# Nanobody mutations against a Vibrionaceae Tai4 family T6SS amidase immunity protein

Target sequence: MEIRRLVGSIGITLCSLSATASPLSTQSDEQLFKNFALASCIATYYKGSDVAKDAITAMQGYREFSELPLESFFEVSYLLEKDDMASYKSKNGSIIELAYCVDFSNSDGVKKLYAKAKSEL

Starting nanobody, numbered sequentially rather than by an antibody scheme: QVQLQESGGGLVQAGGSLRLSCAASGGTFSRYIMGWFRQAPGKEREFVAASAGKIGFTYYADSVRGRFTISRDNAKNTVYLEMNSLKPEDTAVYYCAARGPEGSSLTSSGGYPFWGQGTQVTVSS

All structures and changes in binding described here are computed predictions, not measurements.

## Round 1: S30T + G53F + T58P + S105K

Binder S30, in CDR1, grazes target Y78 and E81. G53 and T58 in CDR2 and S105 in CDR3 make backbone hydrogen bonds to target Y78, Q60 and E71, respectively. With these four mutations, the complex is predicted to be more stable, and the variant becomes the parent sequence.

The nanobody shifts, and those hydrogen bonds disappear. F53 lies against target F74, S77, Y78 and E81, K105 rests on E71, P58 brushes Q60, and T30 makes no lasting contact. Binder K54 and Y59 gain hydrogen bonds to target K47 and S77. Added aromatic packing may help, but no mutation is isolated.

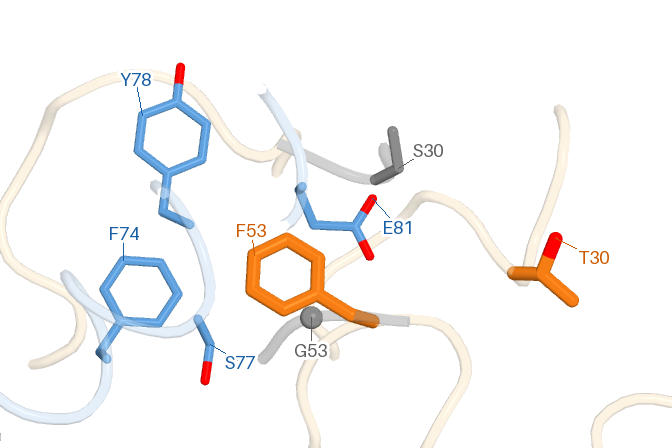
G53F and S30T with target F74, S77, Y78 and E81, showing old side chains in gray, new ones in orange and target residues in blue. These views use one predicted model apiece and draw its polar contacts as dashes; the description keeps to bonds found in a majority of the models.

## Round 2: L106V

Binder L106, in CDR3, packs against target F74 and makes a backbone hydrogen bond to E71. The predicted verdict on L106V is strongly destabilizing, and it is dropped. No reliable complex emerges. In this parent, the shorter valine may reach F74 poorly.

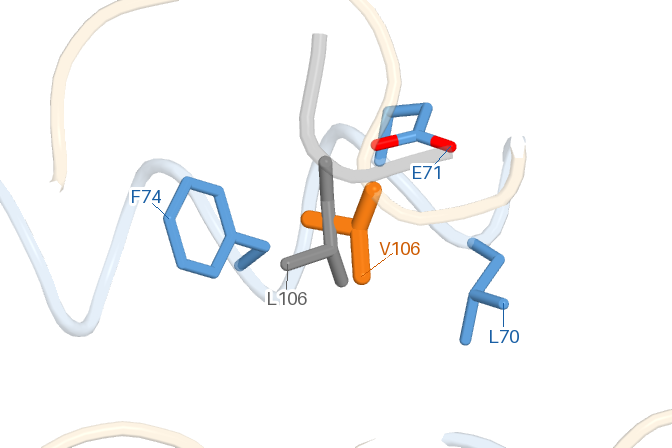
L106V with target L70, E71 and F74.

## Round 3: I55A

Binder I55, in CDR2, sits against the helical target residues A43, T44 and M59. If I55A is applied, predicted binding falls sharply, so isoleucine stays. The variant cannot be placed with confidence, suggesting that the present pose depends on this nonpolar packing.

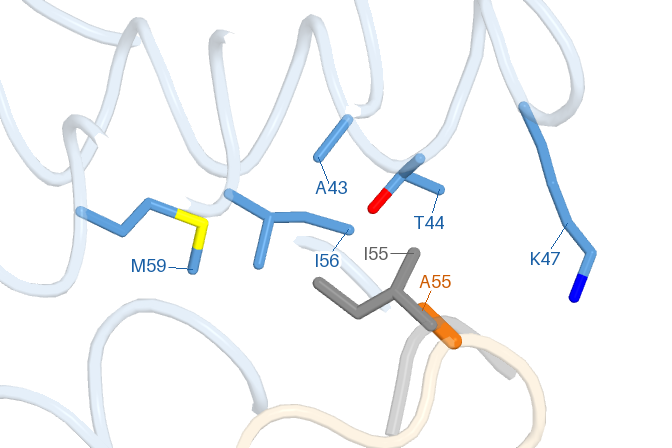
I55A, laid onto the parent's pose, with target A43, T44, K47, I56 and M59.

## Round 4: F53L + I55Y + S104M + L106F

Binder F53 covers the target patch around Y78, I55 meets M59, and L106 meets F74, while S104 has no stable partner. With this set, the nanobody's hold is expected to loosen greatly, and the parent is kept. The binding mode becomes uncertain. Reshaping three packing residues together may spoil the fit, although their effects cannot be separated.

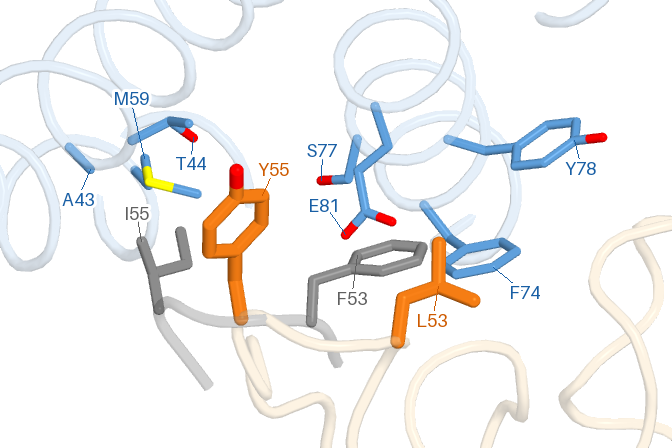
F53L and I55Y with target A43, T44, M59, F74, S77, Y78 and E81.

## Round 5: K54R

Binder K54, in CDR2, makes a backbone hydrogen bond to target K47. Predicted binding after K54R is better than that of the parent sequence, and the mutation is carried forward. R54 keeps that bond and adds a salt bridge with target E81, while binder A52 leaves target F74. Arginine's long reach and broad charged group probably suit the acidic loop residue.

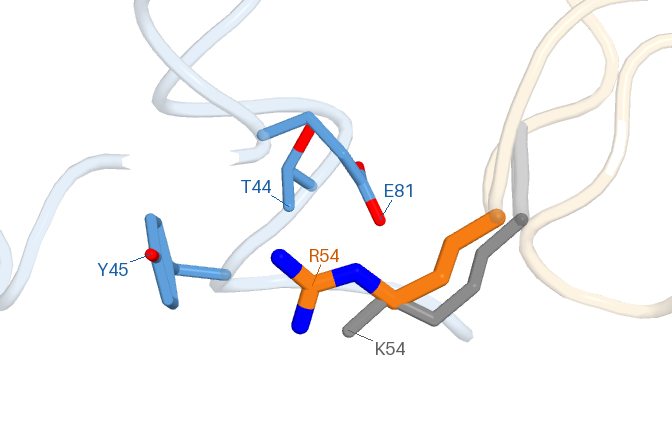
K54R with target T44, Y45 and E81.

## Round 6: F53G + I55S + P101L

Binder F53 and, in CDR3, P101 both touch target Y78, while I55 contacts A43, T44 and M59. The combination is predicted to be a large setback and is discarded. No dependable pose is found. Shrinking two hydrophobic CDR2 residues is a plausible cause, and the effect of P101L is unresolved.

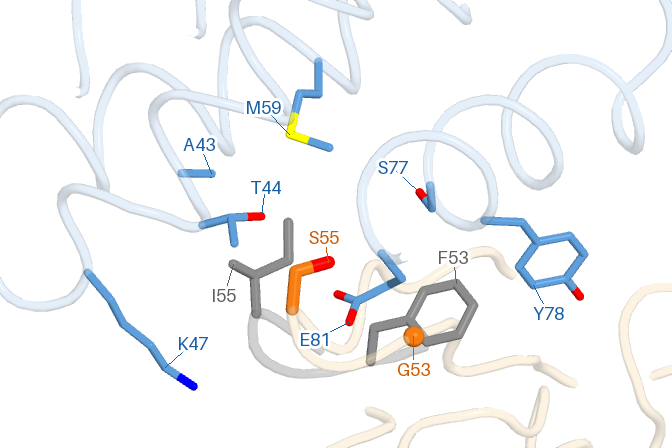
I55S and F53G with target A43, T44, K47, M59, S77, Y78 and E81.

## Round 7: F53G

The ring of binder F53 spans target F74, S77, Y78 and E81. Assuming the binder regains its original glycine here, the modelled complex is much less stable, and the parent stands. Its placement is unreliable, so the loop as it stands appears to need the ring's packing.

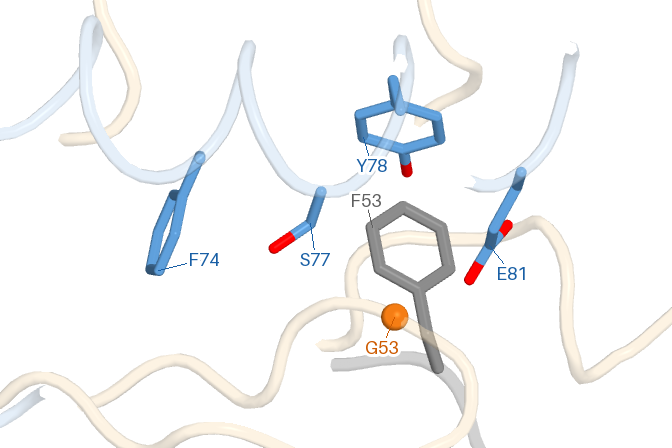
F53G with target F74, S77, Y78 and E81.

## Round 8: L106V

In the parent now carrying R54, binder L106 still contacts target E71 and F74. The computed verdict is strongly destabilizing, and leucine is retained. As in round 2, no convincing complex forms, so R54 apparently does not compensate for the shorter side chain.

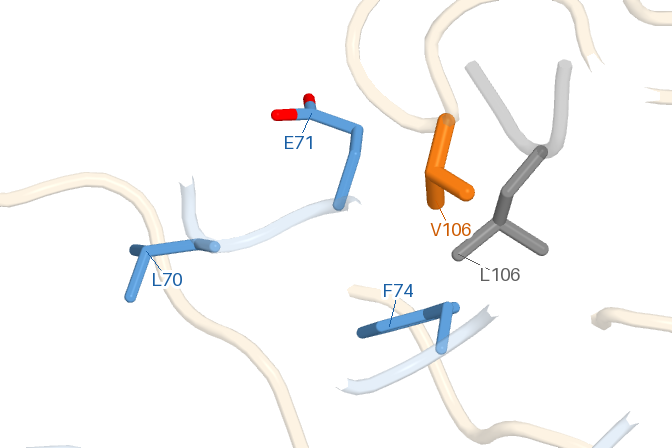
L106V with target L70, E71 and F74.

## Round 9: I55S

Binder I55 still lies on target A43, T44 and M59. If it becomes serine, binding is predicted to drop steeply, and the mutation is not kept. The pose is again undetermined. Together with I55A, this suggests that a small residue is insufficient in the present CDR2 arrangement.

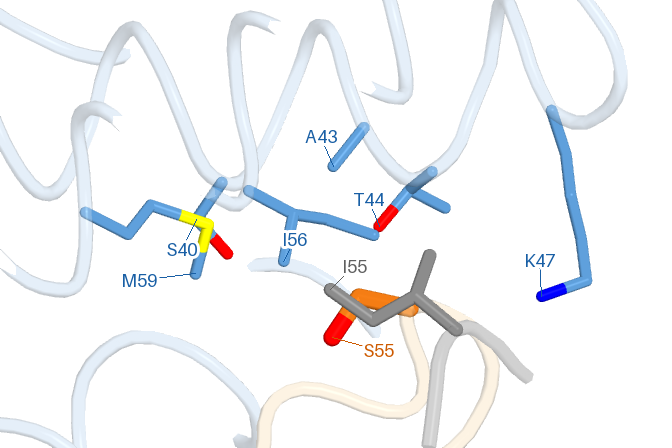
I55S with target S40, A43, T44, K47, I56 and M59.

## Round 10: A52G + F53G

Binder A52 has no persistent target contact, whereas its neighbor F53 packs around target Y78. Provided both become glycine, the predicted hold tightens, and this variant becomes the parent.

The nanobody repositions. G53 recovers its backbone hydrogen bond to target Y78, and G52 skims F74, S77 and Y78. Binder A50 and F57 gain packing on target F74, and Y59 on R63, although R54 and Y59 lose their bonds to target K47 and S77. Since F53G alone fares badly on the same parent, A52G makes the difference here, perhaps by letting the backbone settle against the helix.

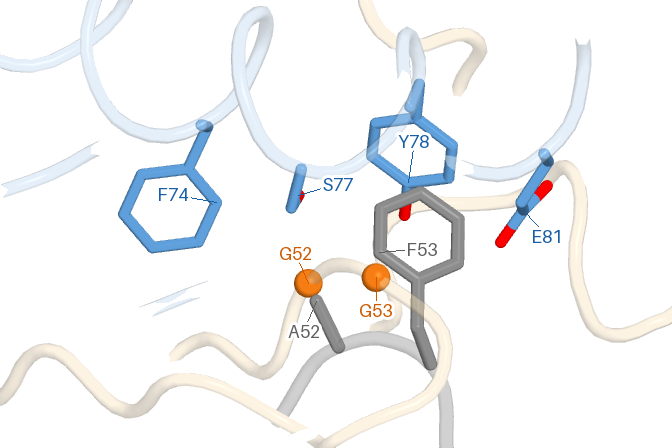
F53G and A52G with target F74, S77, Y78 and E81.

## Round 11: I33T + I55L + P101G + S104G

Binder I33, in CDR1, packs on target F74 and Y78 and makes a backbone hydrogen bond to Y78. I55 meets target A43, T44 and M59, P101 meets Y78, and S104 grazes E71. Predicted binding is worse than that of the parent, which is retained.

T33 keeps only target F74, L55 loses T44, and G101 and G104 make only glancing contacts. Reduced coverage of target Y78 from both CDR1 and CDR3 is a likely contributor.

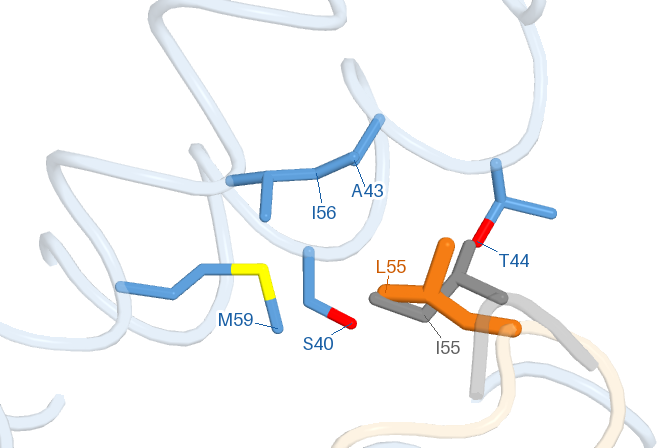
I55L with target S40, A43, T44, I56 and M59.

## Round 12: I55S

Binder I55 contacts target A43, T44 and M59, now in a loop containing G52 and G53. I55S is a predicted improvement and is adopted.

S55 packs only on target A43, but binder R54 gains a hydrogen bond to target Y45. The more flexible loop may exploit the smaller residue to bring R54 into place. The glycine pair is all that separates this result from round 9.

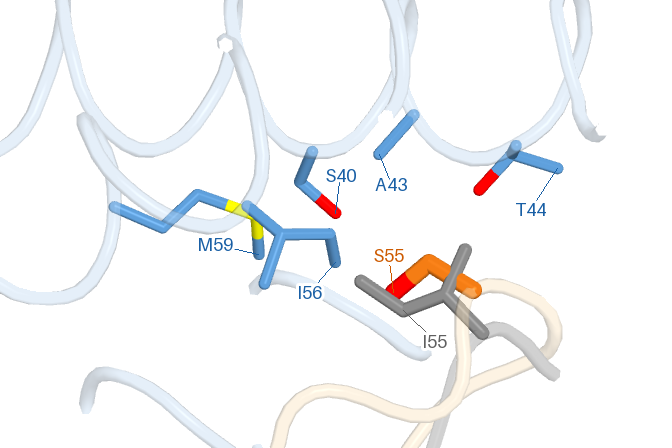
I55S with target S40, A43, T44, I56 and M59.

## Round 13: L106Q

Binder L106 now packs against target L70, E71 and F74, with its backbone hydrogen bond to E71 intact. With glutamine here, the complex is expected to be far less stable, and the parent is unchanged. No trustworthy pose results. A polar amide probably suits the nonpolar surface of L70 and F74 poorly.

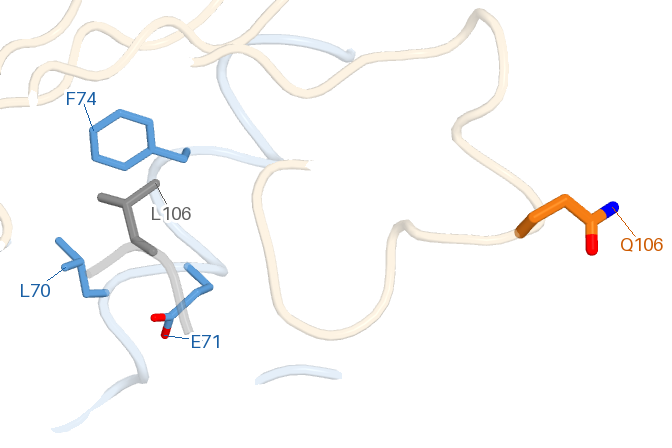
L106Q, laid onto the parent's pose, with target L70, E71 and F74.

## Round 14: P101L + S104G + L106V

In CDR3, binder P101 rests on target Y78, S104 brushes E71, and L106 contacts L70, E71 and F74. The set is predicted to be stabilizing, and all three mutations enter the parent.

L101 reaches target E75 as well as Y78, while G104 remains peripheral. V106 loses target L70 but keeps its other contacts. Binder S55 trades target A43 for S40, M59 and a backbone hydrogen bond to T44. Valine is thus tolerated here, unlike in rounds 2 and 8, possibly because of the remodelled CDR2 or the accompanying CDR3 mutations.

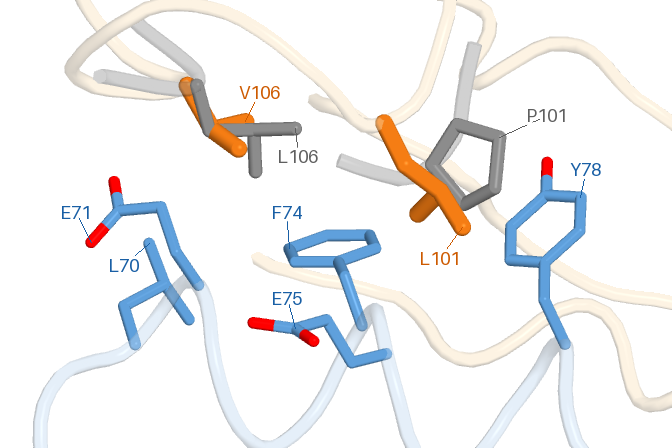
L106V and P101L with target L70, E71, F74, E75 and Y78.

## Round 15: Y32F + G53W + G104T

Binder Y32, in CDR1, and G53 each make a backbone hydrogen bond to target Y78, and G104 lies at the edge of E71. If these mutations are applied, computed binding declines sharply, so none is kept. The complex is too uncertain for contacts to be assigned. Although phenylalanine fits position 53 in an earlier pose, tryptophan may crowd the present one.

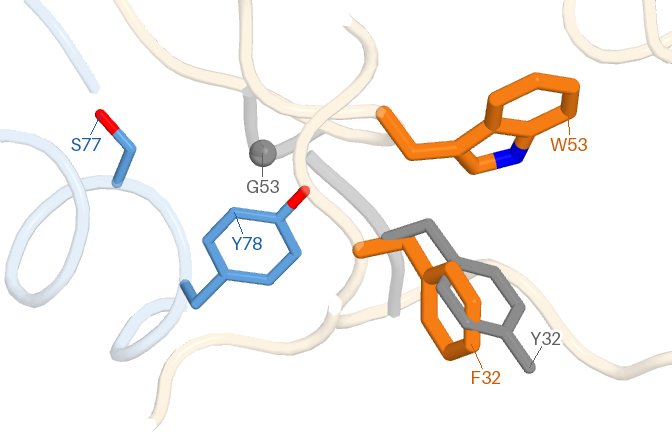
G53W and Y32F, laid onto the parent's pose, with target S77 and Y78.

## Round 16: Y59R

Binder Y59, in CDR2, packs on target R63, L70 and F74. With Y59R present, the hold is predicted to weaken greatly, and tyrosine stays. The variant has no well-defined pose. Arginine probably both sacrifices aromatic packing and places a positive charge beside target R63.

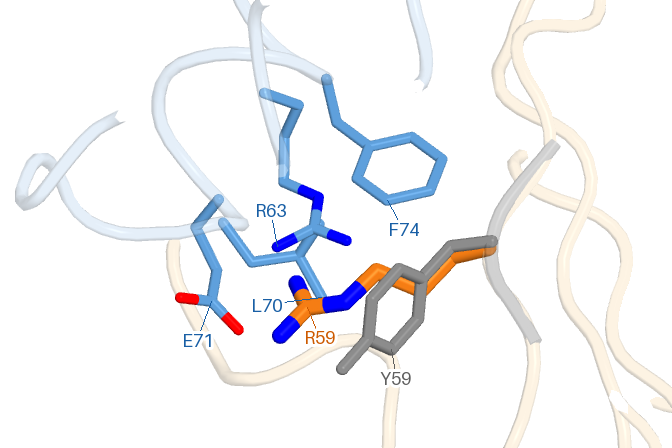
Y59R, laid onto the parent's pose, with target R63, L70, E71 and F74.

## Round 17: Y32I + R54E + G104Y + K105D

Binder Y32 makes its backbone bond to target Y78. R54 packs on target T44 and Y45 and hydrogen-bonds to Y45, while G104 and K105 lightly touch E71. Predicted binding is far worse than that of the parent, and the set is rejected.

I32 preserves the backbone bond, and Y104 adds little contact. E54 loses target Y45, though it gains a backbone bond to K47, and D105 brings a like charge near E71. Binder I33 also leaves target Y78. The two charge reversals are plausible causes, but neither is tested alone.

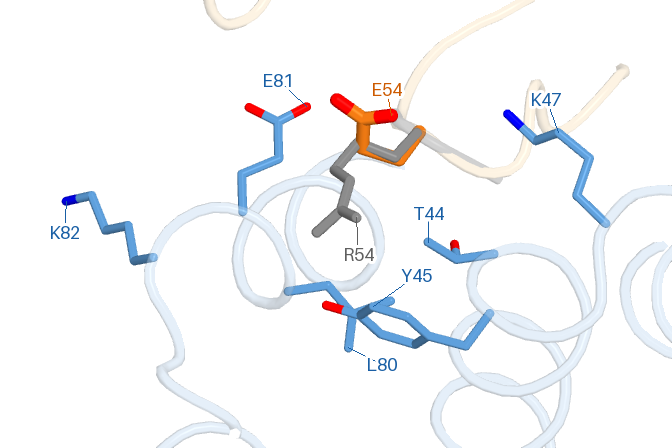
R54E with target T44, Y45, K47, L80, E81 and K82.

## Round 18: G52A + S55V

Binder G52 skims target F74, S77 and Y78, while S55 contacts S40 and M59 and makes a backbone hydrogen bond to T44. The pair is a large predicted setback and is not adopted.

A52 packs on target F74, and V55 moves to A43 and I56 without the T44 bond. Binder F57 loses target L70 and F73, and P58 loses I56. The added bulk may displace CDR2 from its close fit.

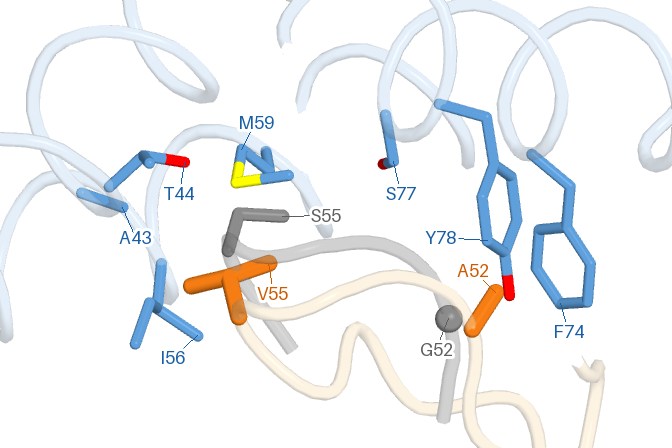
S55V and G52A with target A43, T44, I56, M59, F74, S77 and Y78.

## Final design and interface preferences

The best design comes from round 14 and carries S30T + A52G + K54R + I55S + T58P + P101L + S104G + S105K + L106V. It has a confidently modelled interface and is predicted to bind far better than the starting nanobody.

Final sequence: QVQLQESGGGLVQAGGSLRLSCAASGGTFTRYIMGWFRQAPGKEREFVAASGGRSGFPYYADSVRGRFTISRDNAKNTVYLEMNSLKPEDTAVYYCAARGLEGGKVTSSGGYPFWGQGTQVTVSS

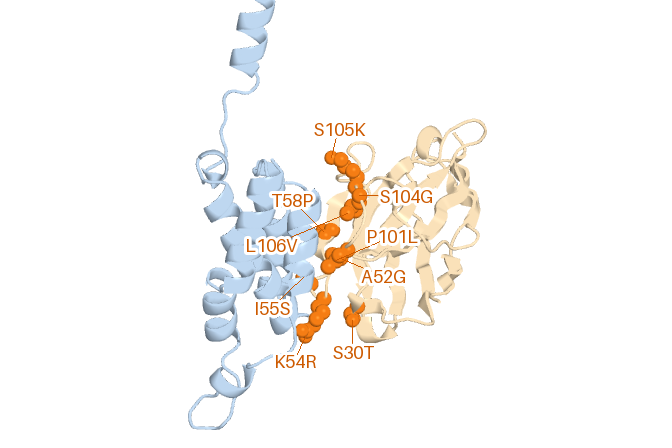
The whole final complex, with the target in pale blue, the binder in pale orange and side chains that differ from the start as orange spheres.

The predictions favor nonpolar coverage of the target helix bearing L70, F74 and Y78. Binder I33, L101 and V106 supply aliphatic packing there, Y59 supplies a ring, and positions 32, 33 and 53 make backbone hydrogen bonds to target Y78. Binder F57, never mutated, bridges target F36, M59, R63, L70, F73 and F74.

In CDR2, the predictions favor glycines at 52 and 53, arginine at 54 facing target T44 and Y45, and serine at 55. These choices are interdependent: with A52 and F53 in the binder, isoleucine is preferred at 55.

The predictions argue against glutamine at binder position 106, arginine at 59 and, less directly, acidic residues at 54 and 105, added bulk in the compact CDR2 loop, or smaller side chains facing target Y78.